# Side-chain swaps in a nanobody against Pcc1

The target is the archaeal transcription factor Pcc1: MAQVTISIEFSTEPDKASSLLNSLKPETDSIKSKRSKASIEKRGGEVSVKLEADDITAARAAANTVIRLLNVSMATMEVLENV

The starting nanobody, numbered sequentially along its chain, is: QVQLVESGGGLVQAGDSLRLSCAASGRIGSGDSMGWFRQALGKEREFVAVIRLISGSTYYTDSVKGRFTISRDNAKNTVYLQMNSLKPEDTAVYYCARGFGITTTGDYYDFLYAYWGQGTQVTVSS

Co-folded model of the target and the binder:
Amino acid sequence: MAQVTISIEFSTEPDKASSLLNSLKPETDSIKSKRSKASIEKRGGEVSVKLEADDITAARAAANTVIRLLNVSMATMEVLENV
Amino acid sequence: QVQLVESGGGLVQAGDSLRLSCAASGRIGSGDSMGWFRQALGKEREFVAVIRLISGSTYYTDSVKGRFTISRDNAKNTVYLQMNSLKPEDTAVYYCARGFGITTTGDYYDFLYAYWGQGTQVTVSS
């Protein structure tokens, strides 16, 4: 039973959104556990990660993983674009 | 790498206005959301307001709706919190935070934000 629902949403360029989806989908799919699950989708440049968890502790763990991966992926794509 | 610097706090009287600023520097590609949390003495830090930097969408905690306005100046990498009709219960240290855009059912948890400023004190006397 999901007690906590979190949507992590952001906007970026459509090409970056596609790259993020491709990079993150295996990781968000792997978040599926007894106490939480995650999914990622995009519409053009809008990216959304939905997290459902049994409680706030599980939600925090899943969110920390997703947010860390998003930060790394965005930073990496910025460097590569400017080379 | 991202540094957030708050300014604009101070001592004011009930009914007064203040404008807080949060300037971001360093690597800026860390998220689309900037906002404000506050912590009163002896209490847990609570969400105040957030703005999505690209879309401009804003979200507020109920106790500040109609009184506080969050805004952005993307050219300056700065977010503002205009606080009107201040009340003694608004007294707190106000923290700027940055993370990805977040929408949740009525709650904006601090663990969703990766970067935080040092805080600026706002004191509202009666």

Every structure and outcome here comes from computer prediction, with nothing measured at the bench.

## G101R/F111L

What does G101R/F111L do to the starting nanobody? Predicted binding is reduced. In the binder's CDR3 loop, Gly101 only grazes target residues 8 to 10, while Phe111 rests against target Ile6, Ile56, Arg60 and Ala63. The variant has no reliable pose to explain the loss, so the starting design remains the parent sequence, the best so far.

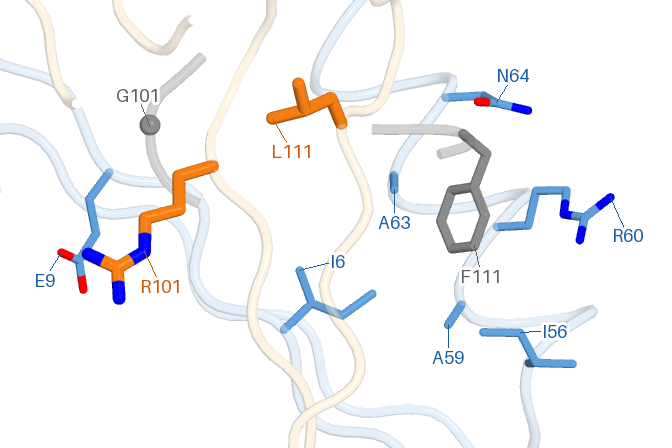
G101R/F111L is laid onto the earlier pose near target Glu9 and Arg60, with old side chains gray, new ones orange and target residues blue. The close-ups each come from a single predicted structure, whose polar contacts are dashed; the text goes by what most predictions agree on, which may be fewer bonds.

## T105V/F111L

How does F111L fare alongside T105V? This pair also underperforms in silico and is dropped. Binder Thr105, in CDR3, only brushes target Thr5, and valine removes its hydroxyl. The placement is again uncertain. Leu111 is common to both steps but is never tested alone.

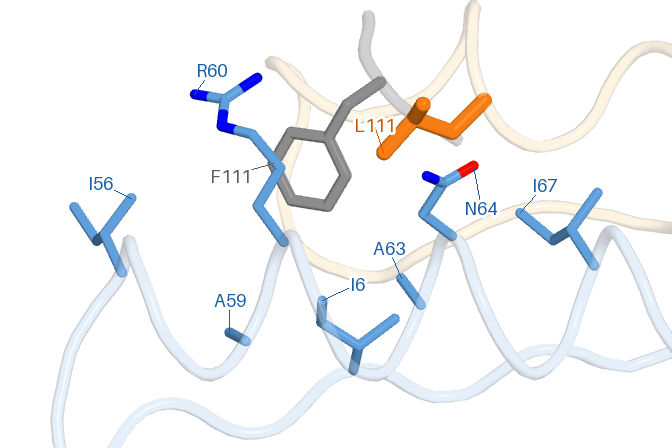
F111L is shown with target Ile6, Ile56, Arg60 and Ala63.

## R27F/Y109Q

What follows from R27F in CDR1 with Y109Q in CDR3? Predicted binding is weaker, and the parent sequence stays. Binder Arg27 lies against target Ala75, and Tyr109 against target Ile6 and Ile56. Glutamine may suit those greasy side chains poorly, but no dependable pose confirms this.

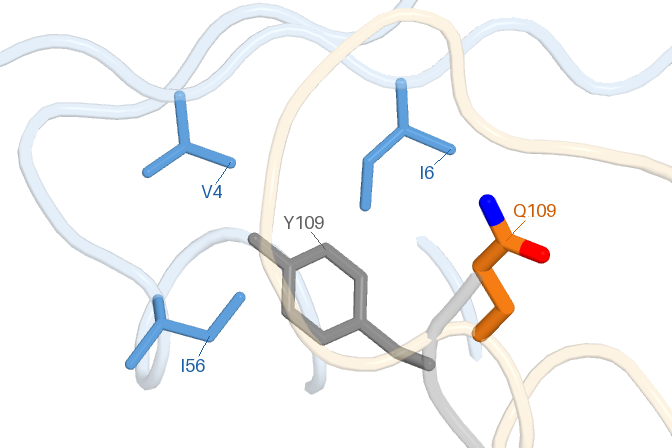
Y109Q is shown with target Val4, Ile6 and Ile56.

## G31H/G101P

What happens when G31H/G101P replaces two glycines? Predicted binding is greatly improved, and this becomes the parent sequence. In CDR1, position 31 goes from no steady contact to a histidine hydrogen bond with target Asn71. Pro101 still only skims the target's strand.

The pose shifts: binder Ser30 meets target Phe10 and binder Ile102 meets target Ile6 and Ile8, while binder Arg52 loses its hydrogen bond to the backbone of target Glu9. The new histidine bond or a stiffer loop could be responsible.

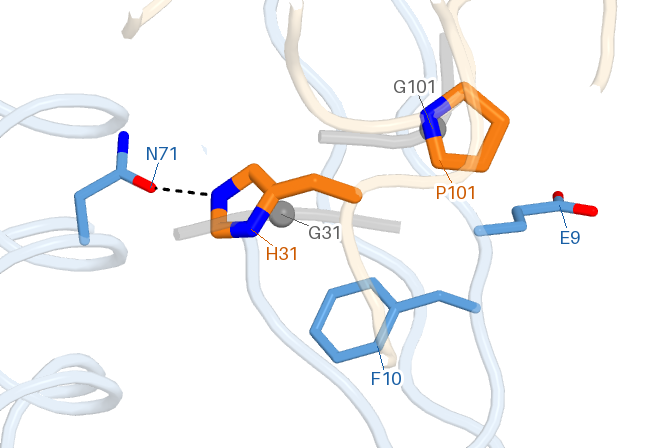
G31H/G101P is shown with target Glu9, Phe10 and Asn71.

## F100Y/L112I

How do the conservative CDR3 swaps F100Y/L112I compare? They are expected to reduce affinity sharply and are discarded. Binder Phe100 sits among target Ile8, Phe10, Leu70 and Asn71, and Leu112 touches target Ile6. An added hydroxyl or altered branching might disturb this mostly nonpolar fit, though the variant cannot be placed with confidence.

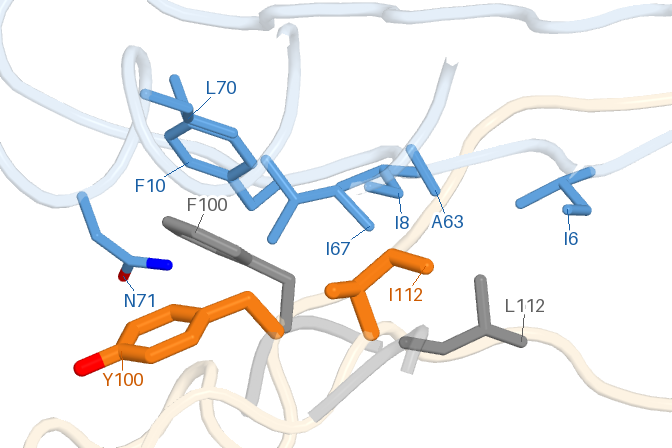
F100Y/L112I is laid onto the earlier pose near target Ile6, Ile8, Phe10 and Leu70.

## F111E

What does a charge bring in F111E? Predicted binding is essentially unchanged, so the parent sequence stands. Phenylalanine covers target Ile56, Ala59, Arg60 and Ala63. Glutamate instead lies against target Arg60 and Asn64, forming a salt bridge with the arginine. The charge pairing seems to offset the lost nonpolar packing.

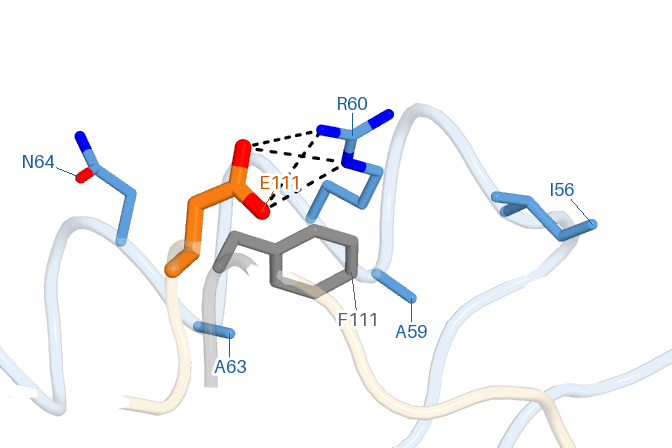
F111E is shown with target Ile56, Arg60, Ala63 and Asn64.

## Y109F/F111E

And if the swap comes as Y109F/F111E? The pair outperforms the parent sequence in silico and replaces it. Binder Tyr109 rests only on target Ile56, whereas Phe109 reaches target Ile6, Ile56, Ala59, Arg60 and Ala63. Glu111 again pairs with target Arg60.

Since F111E alone is neutral, Y109F makes the difference in this setting. Without its hydroxyl, the ring apparently settles into the patch that Phe111 vacates.

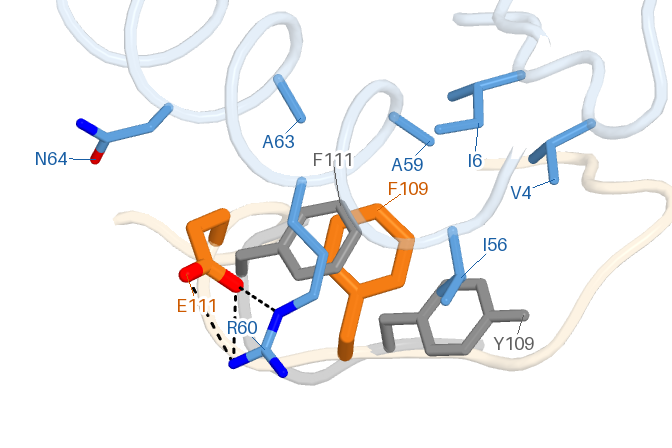
Y109F/F111E is shown with target Ile6, Ile56, Arg60 and Asn64.

## P101N

What comes of revisiting CDR3 with P101N? Predicted binding is stronger, and the swap is carried forward. Proline leans on target Phe10. Asparagine lies against target Glu9 and makes a backbone-to-backbone hydrogen bond with it, while binder Phe100 regains contact with target Met74. Proline has no backbone NH, so replacing it plausibly helps the loop pair with the target's strand.

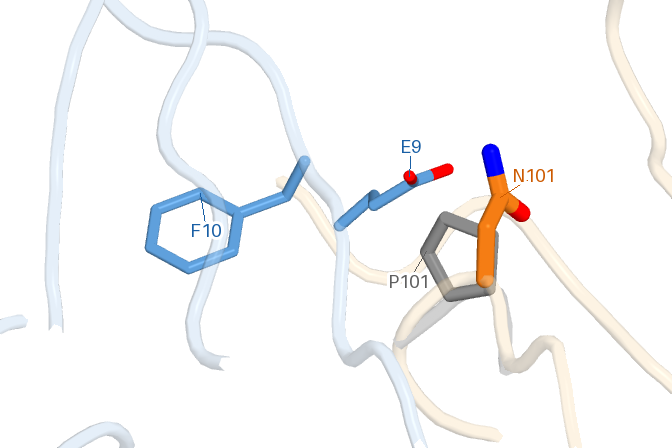
P101N is shown with target Glu9 and Phe10.

## N101D/F109Y

Where does N101D/F109Y lead? Predicted binding is reduced, and neither swap is kept. Asp101 loses the backbone bond and packing with target Glu9, perhaps through repulsion between like charges. Tyr109 keeps target Ile56 and Arg60 but lets go of Ile6 and Ala63. Either loss could matter.

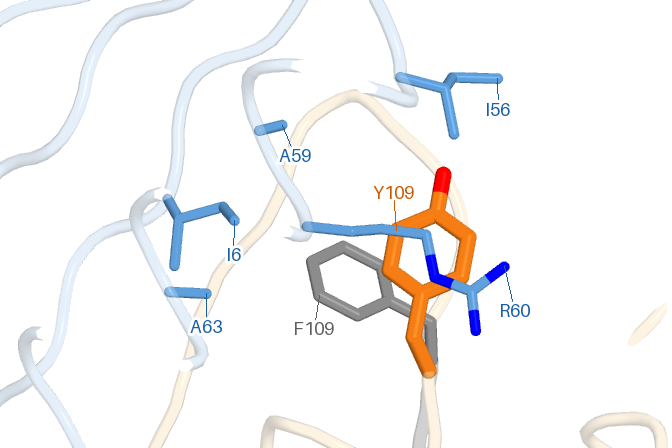
F109Y is shown with target Ile6, Ile56, Arg60 and Ala63.

## R52G/L112Y

What is the effect of R52G/L112Y? Predicted binding holds about level, leaving the parent sequence in place. Binder Arg52, in CDR2, hardly reaches target Glu9, and glycine makes no steady contact. Position 112 moves from target Ile6 to Arg60, Ala63 and Ile67, while binder Phe109 loses target Ile6 and Ala63. Gains and losses may cancel.

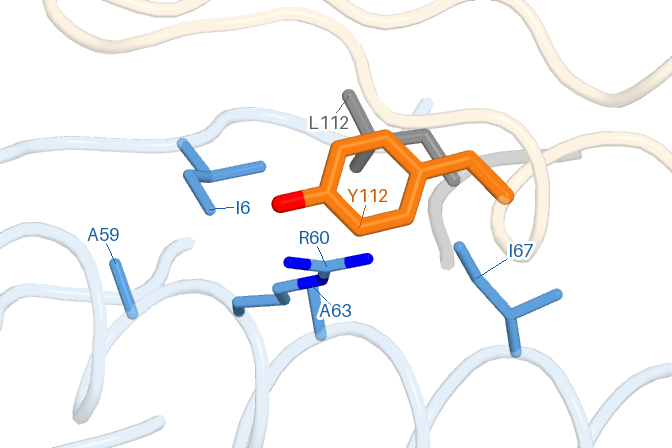
L112Y is shown with target Ile6, Arg60, Ala63 and Ile67.

## T104W

How does the large ring of T104W behave in CDR3? Predicted binding is much weaker, so threonine stays. Thr104 only skirts target residues 4 to 6, whereas tryptophan presses on target Ile6 and Ile56. Binder Arg52 gains salt bridges, but binder Ser30, Phe109 and Glu111 lose contacts with target Ser11, Ala63 and Asn64, respectively. The ring probably crowds a patch that Phe109 already fills.

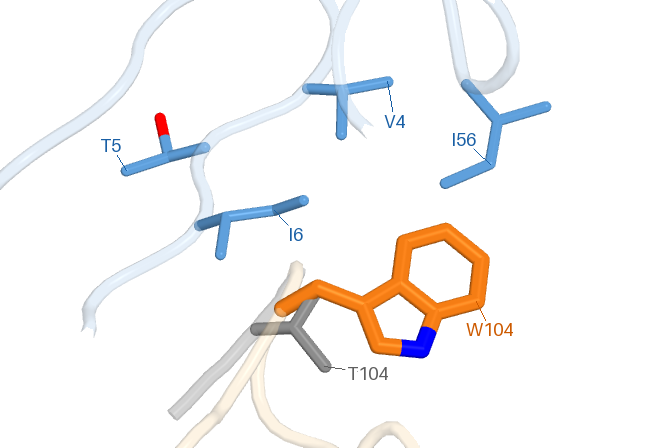
T104W is shown with target Val4, Thr5, Ile6 and Ile56.

## A114S

What does a hydroxyl do in A114S? Predicted binding is about the same, and the swap is not adopted. This CDR3 position goes from grazing target Asn71 to hydrogen bonding with it, while binder Phe100 trades target Asn71 for Ile67. The new bond may merely replace one with water.

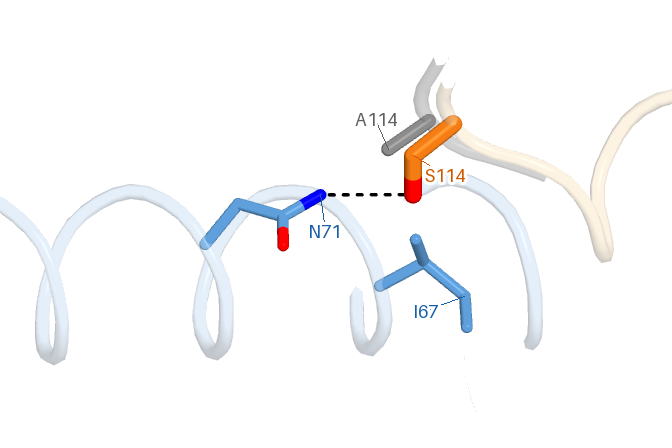
A114S is shown with target Ile67 and Asn71.

## N101G/E111F

What if N101G/E111F restores two starting residues? The pair underperforms heavily in silico and is set aside. Gly101 keeps the backbone bond to target Glu9 but loses the packing against it. Phe111 gives up the salt bridge and reclaims the patch around target Ala63, while binder Phe109 loses target Ile6, Arg60 and Ala63.

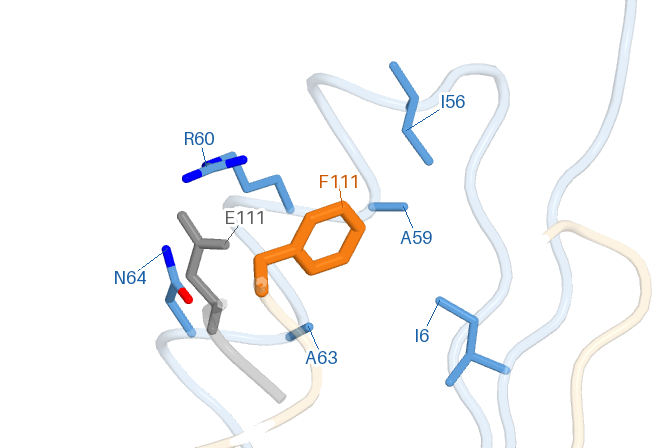
E111F is shown with target Ile6, Ile56, Arg60 and Ala63.

## G29S/E111M

How does G29S/E111M fare? It is expected to reduce affinity, so the parent sequence continues. In CDR1, position 29 goes from no steady contact to brushing target Ser11. Met111 lies along target Arg60, Ala63 and Asn64 but cannot form a salt bridge. Binder Arg27, Ser30 and His31 also lose their polar links to target Glu78, Ser11 and Asn71, so the cost may arise in either loop.

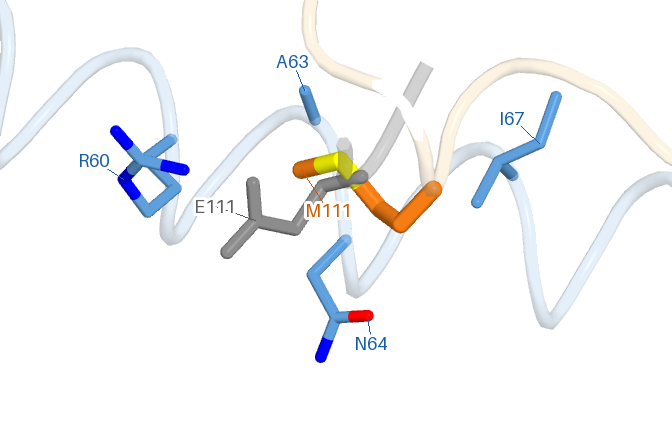
E111M is shown with target Arg60, Ala63, Asn64 and Ile67.

## E111F

What does E111F do alone? Predicted binding is weaker, and glutamate is retained. The salt bridge to target Arg60 disappears, and binder Phe109 again loses target Ile6, Arg60 and Ala63. The two rings appear to compete for one patch, which could explain why glutamate wins here yet only ties beside Tyr109. The loss is smaller than with N101G/E111F, suggesting that binder Asn101 contributes more than its backbone.

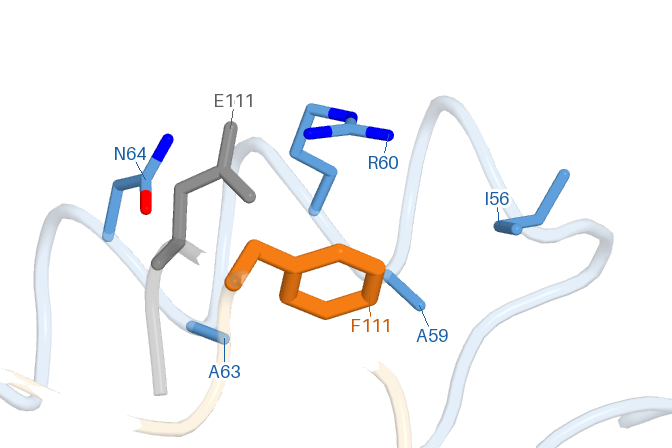
E111F is shown with target Ile56, Ala59, Arg60 and Ala63.

## T105R/F109P

What results from T105R/F109P? Predicted binding is greatly reduced, and the pair is rejected. Binder Thr105 hydrogen bonds to the backbone of target Thr5, whereas arginine scarcely touches it. Pro109 keeps target Ile6, Ile56 and Arg60 but loses Ala63. Lost strand pairing and proline's backbone constraint are both plausible causes.

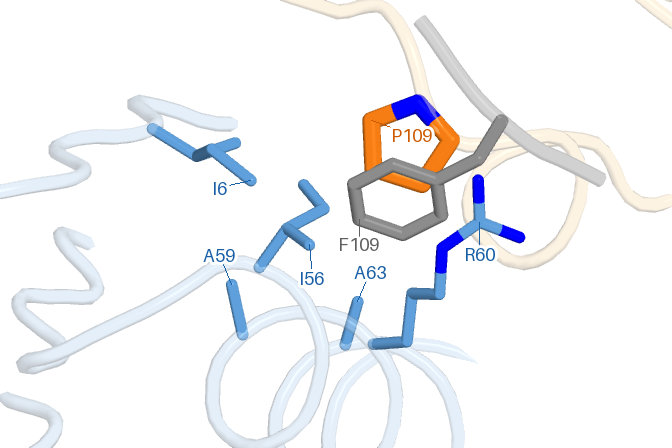
F109P is shown with target Ile6, Ile56, Arg60 and Ala63.

## The resulting design

The best design overall carries G31H/G101N/Y109F/F111E and far outperforms the start in silico, with a confidently predicted interface.

Its sequence is: QVQLVESGGGLVQAGDSLRLSCAASGRIGSHDSMGWFRQALGKEREFVAVIRLISGSTYYTDSVKGRFTISRDNAKNTVYLQMNSLKPEDTAVYYCARGFNITTTGDYFDELYAYWGQGTQVTVSS

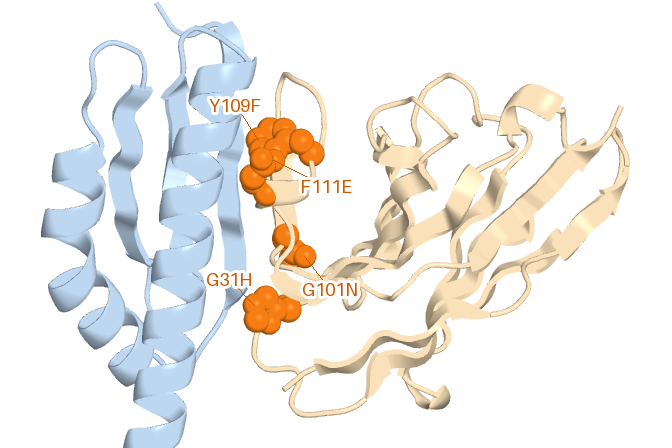
The whole final complex shows the target in pale blue, the binder in pale orange and side chains that differ from the start as orange spheres.

## What Pcc1 wants from a binder

The predictions favor a CDR3 that pairs with the target's strand, with binder Asn101, Thr103 and Thr105 bonding backbone to backbone with target Glu9, Ser7 and Thr5. Neutral, polar asparagine is the preferred residue among those tried at 101.

They also favor two nonpolar rings: binder Phe100 against target Ile8, Phe10, Leu70 and Met74, and binder Phe109 against target Ile6, Ile56 and Ala63. Beside Phe109, position 111 does best as glutamate paired with target Arg60. In CDR1, Arg27, Ser30 and His31 supply polar links to target Glu78, Ser11 and Asn71.

The predictions argue against tryptophan at binder position 104 and a competing ring at 111. Tyrosine at 100, aspartate at 101, arginine at 105 and proline at 109 are also suspect, though each is seen only in a paired swap. Added contacts are not expected to help if they displace existing ones.